Researcher: The target is a bacterial uracil-DNA glycosylase: MDVSWKLQIQQFIDDVRQNLDAARVEPGFTRGDPRLRALAAATVEALAAERGQDAAPPWAVNVPPLAHPWFVSGIENLKAAALVESPVYFRRRNIFVLGNFLARA

The starting design is an 84-residue minibinder: QSLISKKEFVDALADVIKKSPKKFKKFIRDNYGFDLGGGDEPNEATAKKIRKNLLKFLEKLSENEFQEFMDKLMEFFRKLIANQ

Computed backbone of the complex, before any changes:
């Protein structure tokens, strides 16, 4: 496995929860990967909204939705749950996460 | 706005339809007034027939009607999840 993007996104979530300034610059692990860029952008928007922030950073706002749906868990029997539970910031980018995606470990 | 295609949406339901064909067909009967057919056994052959018939039904819907279908089905799933 290349550097696990799952570990990278989890670390990014933790960093942003500790300090929203961690979200000001697009994280390096998304480079060249439209899926990871969209996932990171949706993550930042959701975390900013949790803290009552009105706007995501410009890099996140400009990341377009995916052409095809991405069910992030990869588990077939969880796809219906992801359709229901995915927050708007992910769904509008054609990304379907489980409701616990942003939860602290 | 629906970014997911009709086929992609049906494919995402594959496991639910396979495991609970009766419940899924009941949703269709209750909300749209017809039987998807295909059988009731929770197996792959039944699920494939039901998905094929579902896609045929969805292909006849306008984009707005498809969005309404997805919203109704997701609300149905929310209620099932909330009751567990």
């Amino acid at each position: 496995m290349d550097v696990s993007w799952k570990l990278q996104i989890q670390q990014f979530i933790d960093d942003v929860r500790q300090n929203l300034d961690a979200a000001r610059v697009e994280p390096g692990f998304t480079r060249g990967d439209p899926r990871l860029r969209a996932l990171a952008a949706a993550t930042v928007e959701a975390l900013a909204a949790e803290r009552g922030q009105d706007a995501a950073p410009p890099w996140a706002v400009n990341v377009p939705p995916l052409a095809h749906p991405w069910f992030v868990s990869g588990i077939e029997n969880l796809k219906a749950a992801a359709l229901v539970e995915s927050p708007v910031y992910f769904r509008r980018r054609n990304i379907f996460v489980l409701g616990n995606f942003l939860a602290r470990a | 706005q629906s970014l997911i295609s009709k086929k992609e949406f049906v494919d995402a339901l594959a496991d639910v339809i396979k495991k609970s064909p009766k419940k899924f067909k009941k949703f269709i009967r209750d909300n749209y007034g017809f039987d998807l057919g295909g059988g009731d056994e929770p197996n792959e052959a039944t699920a494939k027939k039901i998905r094929k018939n579902l896609l045929k039904f969805l292909e006849k819907l306008s984009e707005n009607e498809f969005q309404e279908f997805m919203d109704k089905l997701m609300e149905f799933f929310r209620k099932l999840i909330a009751n567990q």

Where do they meet?

Modeller: The site combines target loop residues, including Pro65, His68, Pro69, Phe71, Asn94 and Phe96, with helical ones, including Asn77, Lys79, Ala80, Ala81, Leu83, Val84 and Arg91. The binder covers it with its opening loop and helices 1 and 4. All structures and binding effects discussed here are inferred by computation, not measured.

Researcher: What does F9M do?

Modeller: It brings a large predicted loss. Binder Phe9, in helix 1, rests against target Leu83. With flexible methionine replacing the ring, the binder cannot be placed reliably, so there are no new contacts to interpret.

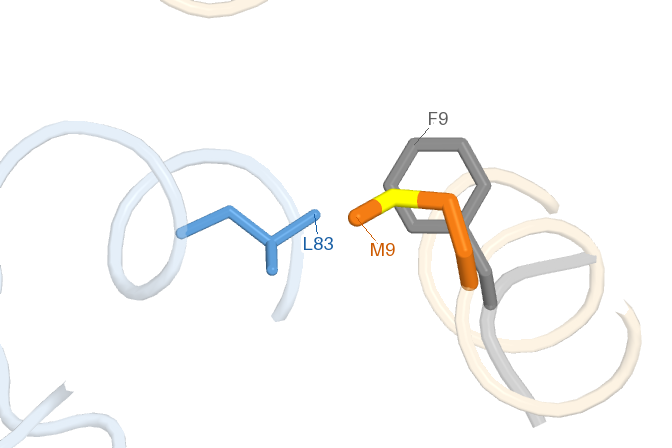
F9M beside target Leu83, with the old side chain gray, the new one orange and target residues blue. Throughout, dashed lines are the polar contacts of just the one model drawn; the text counts only contacts that most of the models share.

Researcher: And L13P?

Modeller: The modelled interface deteriorates sharply. Binder Leu13 only grazes target Leu83, yet the variant has no dependable binding position. Proline lacks the backbone hydrogen that helices rely on, so it probably disrupts helix 1.

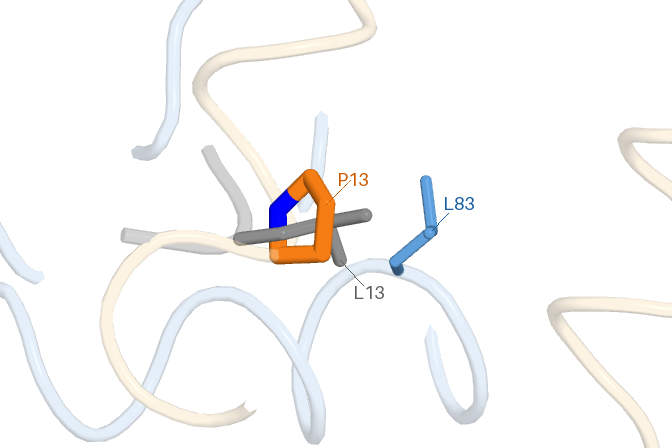
L13P beside target Leu83.

Researcher: How does I4V fare?

Modeller: Predicted affinity is far lower. Ile4, in the binder's opening loop, lies against target Pro69. Valine is just one carbon shorter, but the docking becomes uncertain, suggesting that this reach matters.

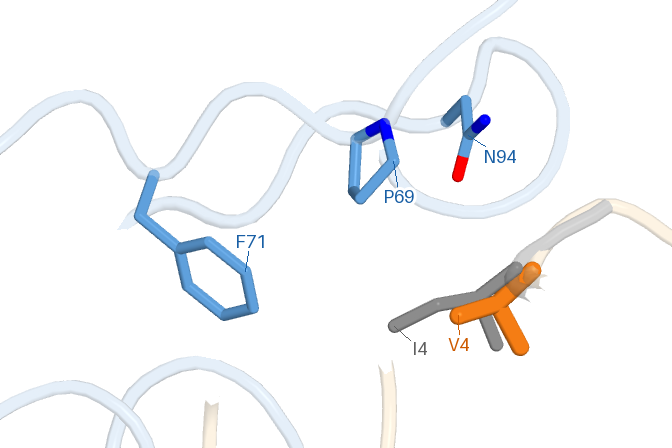
I4V, overlaid on the earlier design's pose, with target Pro69, Phe71 and Asn94.

Researcher: What about A12T?

Modeller: It is far inferior by the score. Binder Ala12, in helix 1, tucks against target Phe71 and Lys79, while the threonine variant yields no trustworthy arrangement. A branched, polar side chain may be too much for that space.

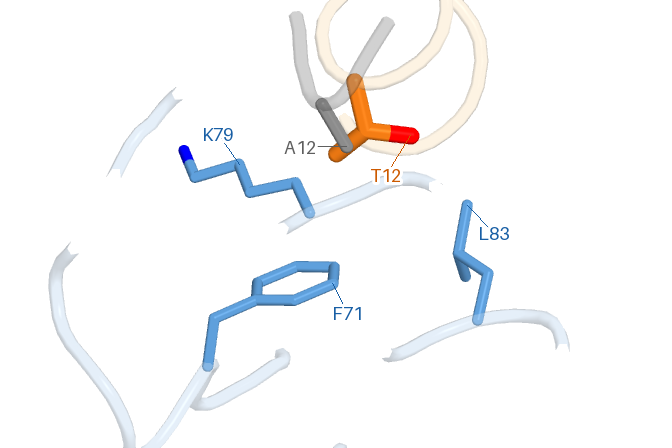
A12T with target Phe71, Lys79 and Leu83.

Researcher: What happens with I4R?

Modeller: That swap is expected to reduce affinity greatly. A long, charged side chain replaces the hydrocarbon against target Pro69, and the binder's placement becomes unreliable. Arginine probably suits this nonpolar patch poorly.

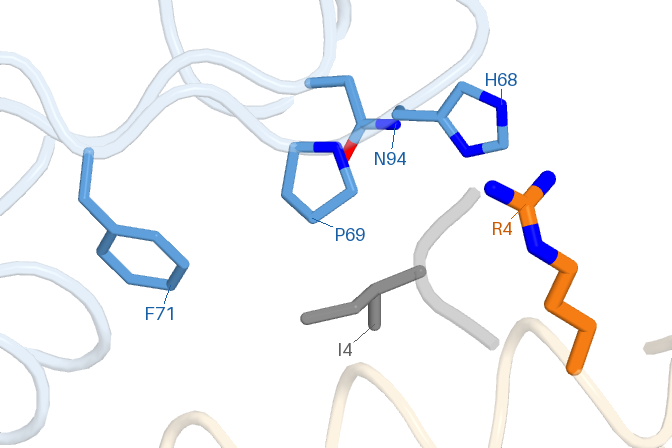
I4R, overlaid on the earlier design's pose, with target His68, Pro69, Phe71 and Asn94.

Researcher: And E8Q?

Modeller: The predicted loss is large. Binder Glu8, in helix 1, hydrogen-bonds to target His68 and leans on Pro69. Glutamine has a similar shape without the charge, and no convincing complex emerges, so the carboxylate may be important.

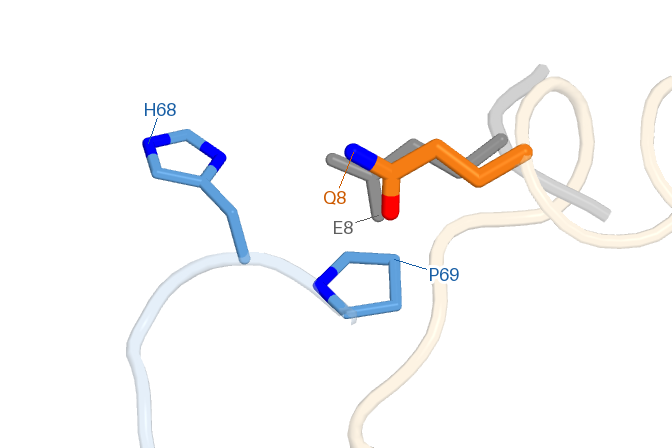
E8Q with target His68 and Pro69.

Researcher: How does A12W compare?

Modeller: The modelled interface deteriorates badly. The largest side chain replaces a methyl group facing target Phe71 and Lys79, leaving the binding position unresolved. Crowding is a plausible cause.

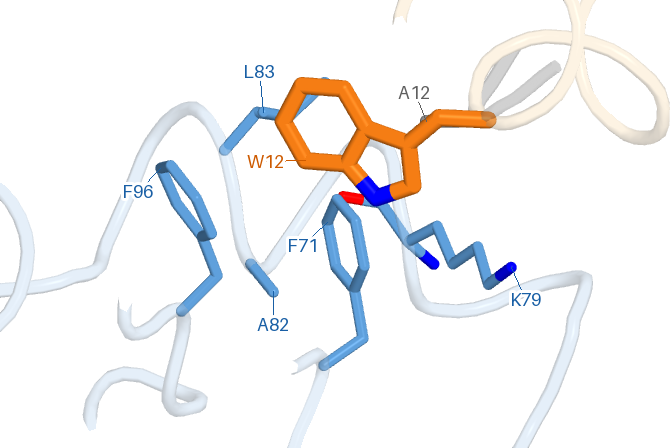
A12W, overlaid on the earlier design's pose, with target Phe71, Lys79, Ala82, Leu83 and Phe96.

Researcher: What does E8I give?

Modeller: Much lower predicted affinity, so the starting design remains the current lead. Isoleucine's side chain cannot hydrogen-bond to target His68, and the variant has no reliable fit. Hydrophobic bulk apparently cannot stand in for glutamate.

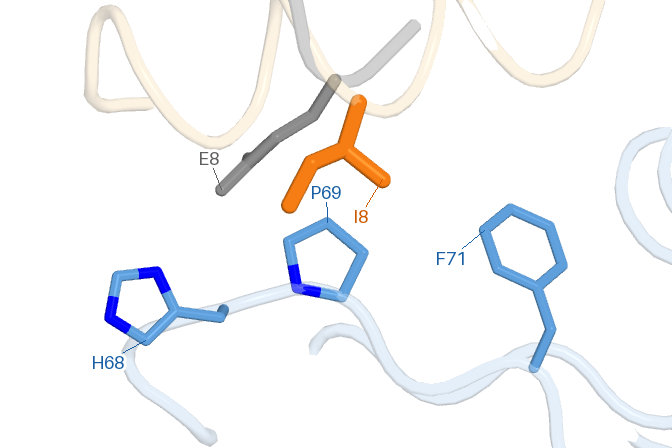
E8I with target His68, Pro69 and Phe71.

Researcher: What about S2W?

Modeller: The modelled interface improves greatly, and this variant becomes the current lead. Ser2, in the binder's opening loop, has no lasting contact, whereas Trp2 lies against target Leu83, Arg91 and Phe96. Binder Ile4 also picks up target Phe71. The broad indole ring suits both hydrophobic groups and arginine's flat end, and probably anchors the loop.

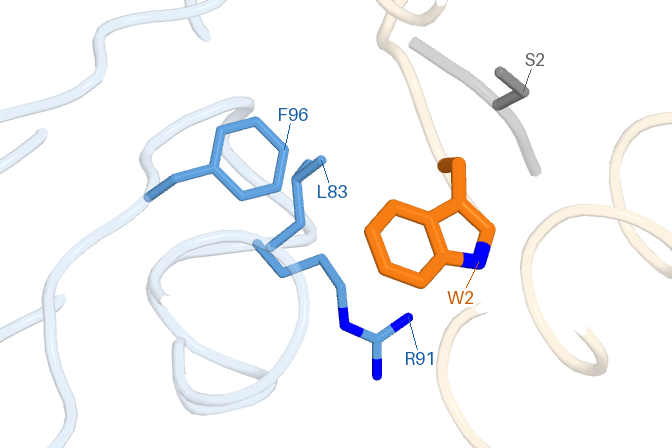
S2W with target Leu83, Arg91 and Phe96.

Researcher: With Trp2 in place, what does A12V do?

Modeller: It is inferior by the score. Val12 keeps target Phe71 and Lys79 and adds Leu83, but binder Ile4 loses its contact with Phe71. The extra bulk may disturb neighboring packing.

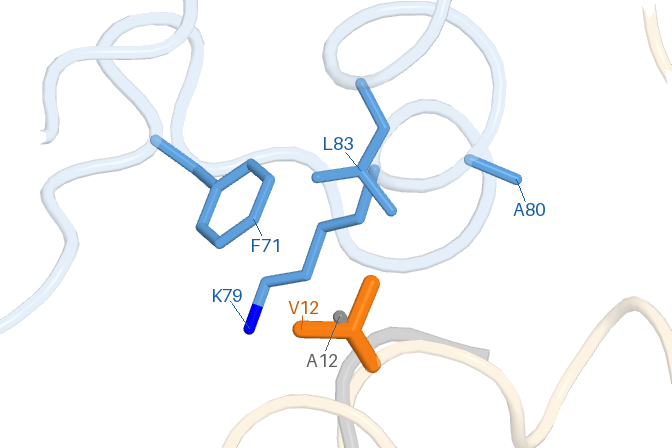
A12V with target Phe71, Lys79, Ala80 and Leu83.

Researcher: And R78L?

Modeller: It gives a large predicted loss. Binder Arg78, in helix 4, touches target Val84, and so does leucine. The contacts do not explain the difference.

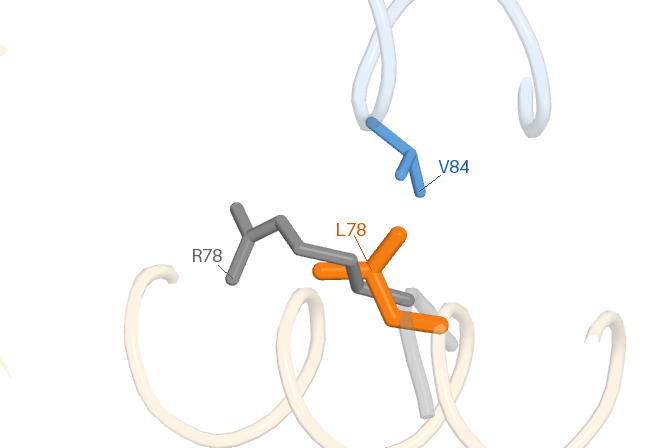
R78L beside target Val84.

Researcher: How does I4L fare?

Modeller: Predicted affinity is lower. Leucine keeps target Pro69 but trades Phe71 for Phe96. Since it matches isoleucine in size, the position of the branch seems to matter in this loop.

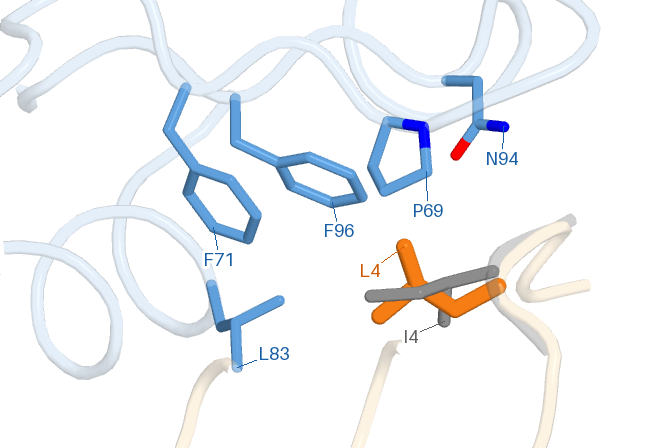
I4L with target Pro69, Phe71, Leu83, Asn94 and Phe96.

Researcher: What happens with D15S?

Modeller: Predicted affinity is essentially unchanged, and the current lead keeps Asp15. This helix 1 residue touches target Asn77; serine preserves that contact and adds a hydrogen bond to it. Meanwhile binder Arg78 comes close to target Arg91, and repulsion between them may offset the new bond.

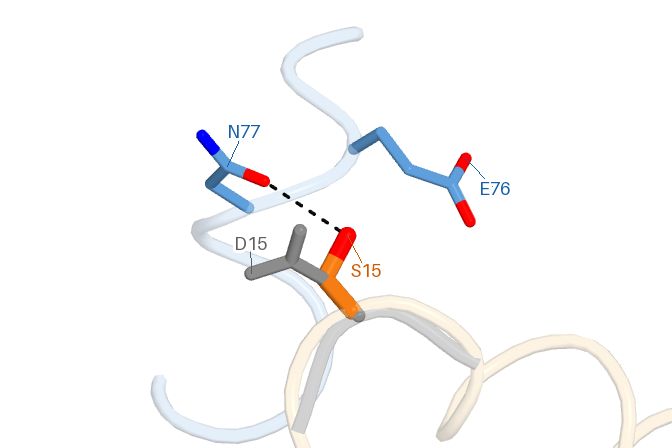
D15S with target Glu76 and Asn77.

Researcher: What about A12I?

Modeller: It is expected to reduce affinity sharply. Ile12 still meets target Phe71 and Lys79, but binder Ile4 shifts from target Phe71 to Phe96, and binder Phe9 loses target Leu83. As with threonine, tryptophan and valine, there seems to be too little room.

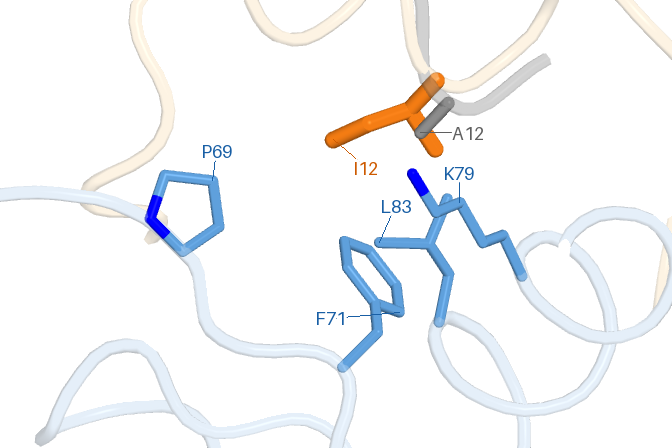
A12I with target Pro69, Phe71, Lys79 and Leu83.

Researcher: And M74H?

Modeller: By the score, it is far inferior. Binder Met74, in helix 4, spans target Leu83 and Val84. Histidine keeps Val84 and hydrogen-bonds to its backbone, but gives up Leu83, while binder Val16 gains target Ala80. These additions apparently cannot replace methionine's nonpolar coverage.

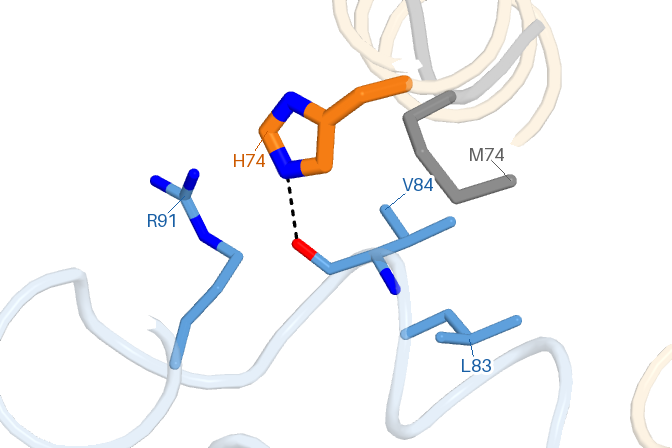
M74H with target Leu83, Val84 and Arg91.

Researcher: How does R78Y compare?

Modeller: The modelled interface deteriorates. Tyrosine touches target Val84 just as arginine does. Both tyrosine and leucine remove a positive charge, which may matter, though the contacts offer no reason.

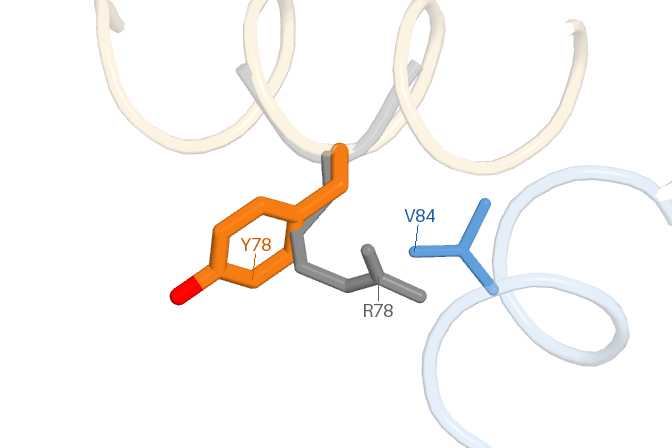
R78Y beside target Val84.

Researcher: What does F77L do?

Modeller: Predicted affinity is higher, and the swap joins S2W in the current lead. Leucine retains phenylalanine's contact with target Val84, while binder Ile81, a turn along helix 4, gains target Ala80 and Ala81. The smaller side chain may let the helix settle against these alanines.

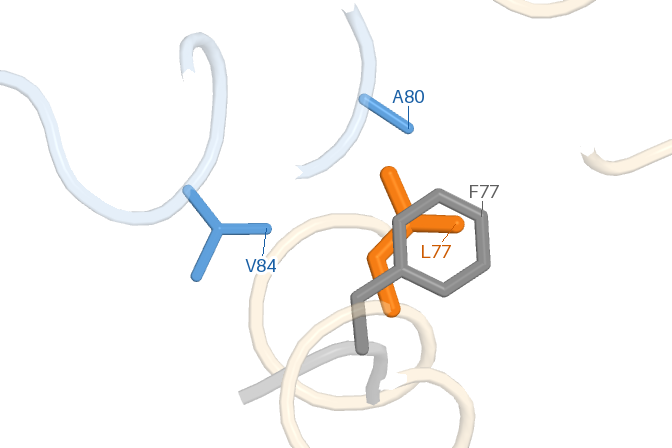
F77L with target Ala80 and Val84.

Researcher: And L80Y?

Modeller: It is about level by the score and is not carried forward. Neither leucine nor tyrosine at this helix 4 position touches the target consistently. Binder Leu77 gains target Ala80, and binder Ile81 gains target Val84, without a clear predicted benefit.

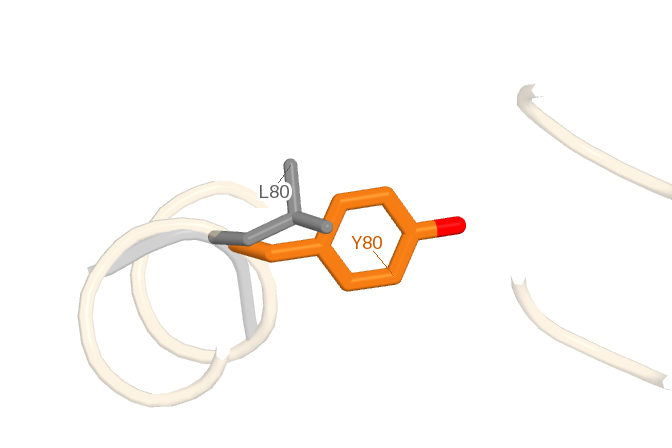
L80Y, with no target residue near enough to be drawn.

Researcher: What about F9L?

Modeller: It brings a predicted gain and enters the current lead. Leu9 only brushes target Leu83, where Phe9 sits against it, but binder Leu77 gains target Ala80. Compact, branched leucine may help the helices seat in a way that methionine does not. However, F9M is made without Trp2 and Leu77, so the two swaps are not directly comparable.

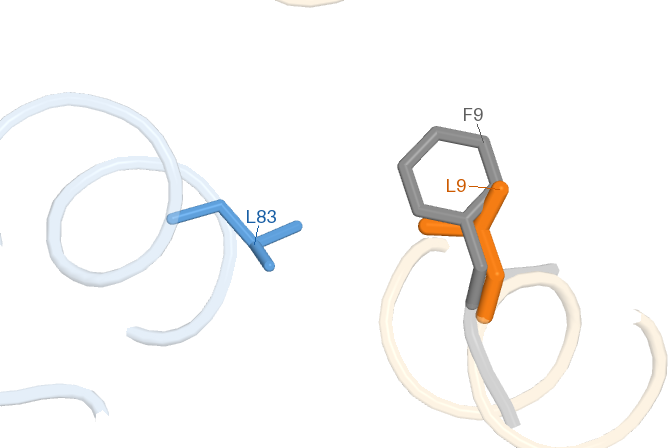
F9L beside target Leu83.

Researcher: Which design ranks highest overall?

Modeller: S2W+F9L+F77L, which is far superior to the start by the score and has a confidently predicted interface. Its sequence is: QWLISKKELVDALADVIKKSPKKFKKFIRDNYGFDLGGGDEPNEATAKKIRKNLLKFLEKLSENEFQEFMDKLMEFLRKLIANQ

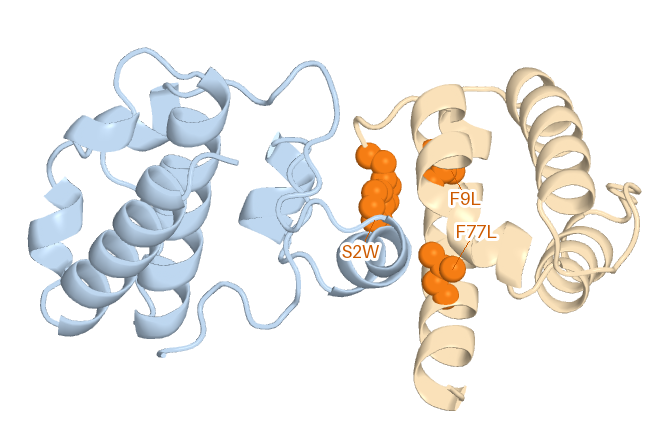
The whole final complex, with the target pale blue, the binder pale orange and side chains that differ from the start as orange spheres.

Researcher: So what does this target want from a binder?

Modeller: The predictions favor a hydrophobic opening loop. In the final design, aromatic Trp2 lies on target Arg91 and Phe96, and Leu3 on target Pro65 and Asn94. Ile4 covers target Pro69 and Phe71, with a backbone hydrogen bond to Asn94, and is preferred over valine, leucine and arginine.

In binder helix 1, they favor Glu8 for its hydrogen bond to target His68, leucine at position 9 and tiny Ala12 against target Phe71. In helix 4, they favor nonpolar Met74, Leu77 and Ile81 across target Ala80, Ala81, Leu83 and Val84, with Arg78 retained. Binder Leu3 and Ile81 are never varied, so their case rests on contacts alone, while positions 15 and 80 tolerate serine and tyrosine, respectively.

The predictions argue against extra bulk at binder position 12, proline within helix 1, methionine at 9, histidine at 74 and the uncharged replacements tried at 8 and 78. They also caution against judging a swap by one added contact, especially when it costs hydrophobic packing on target Phe71 or Leu83.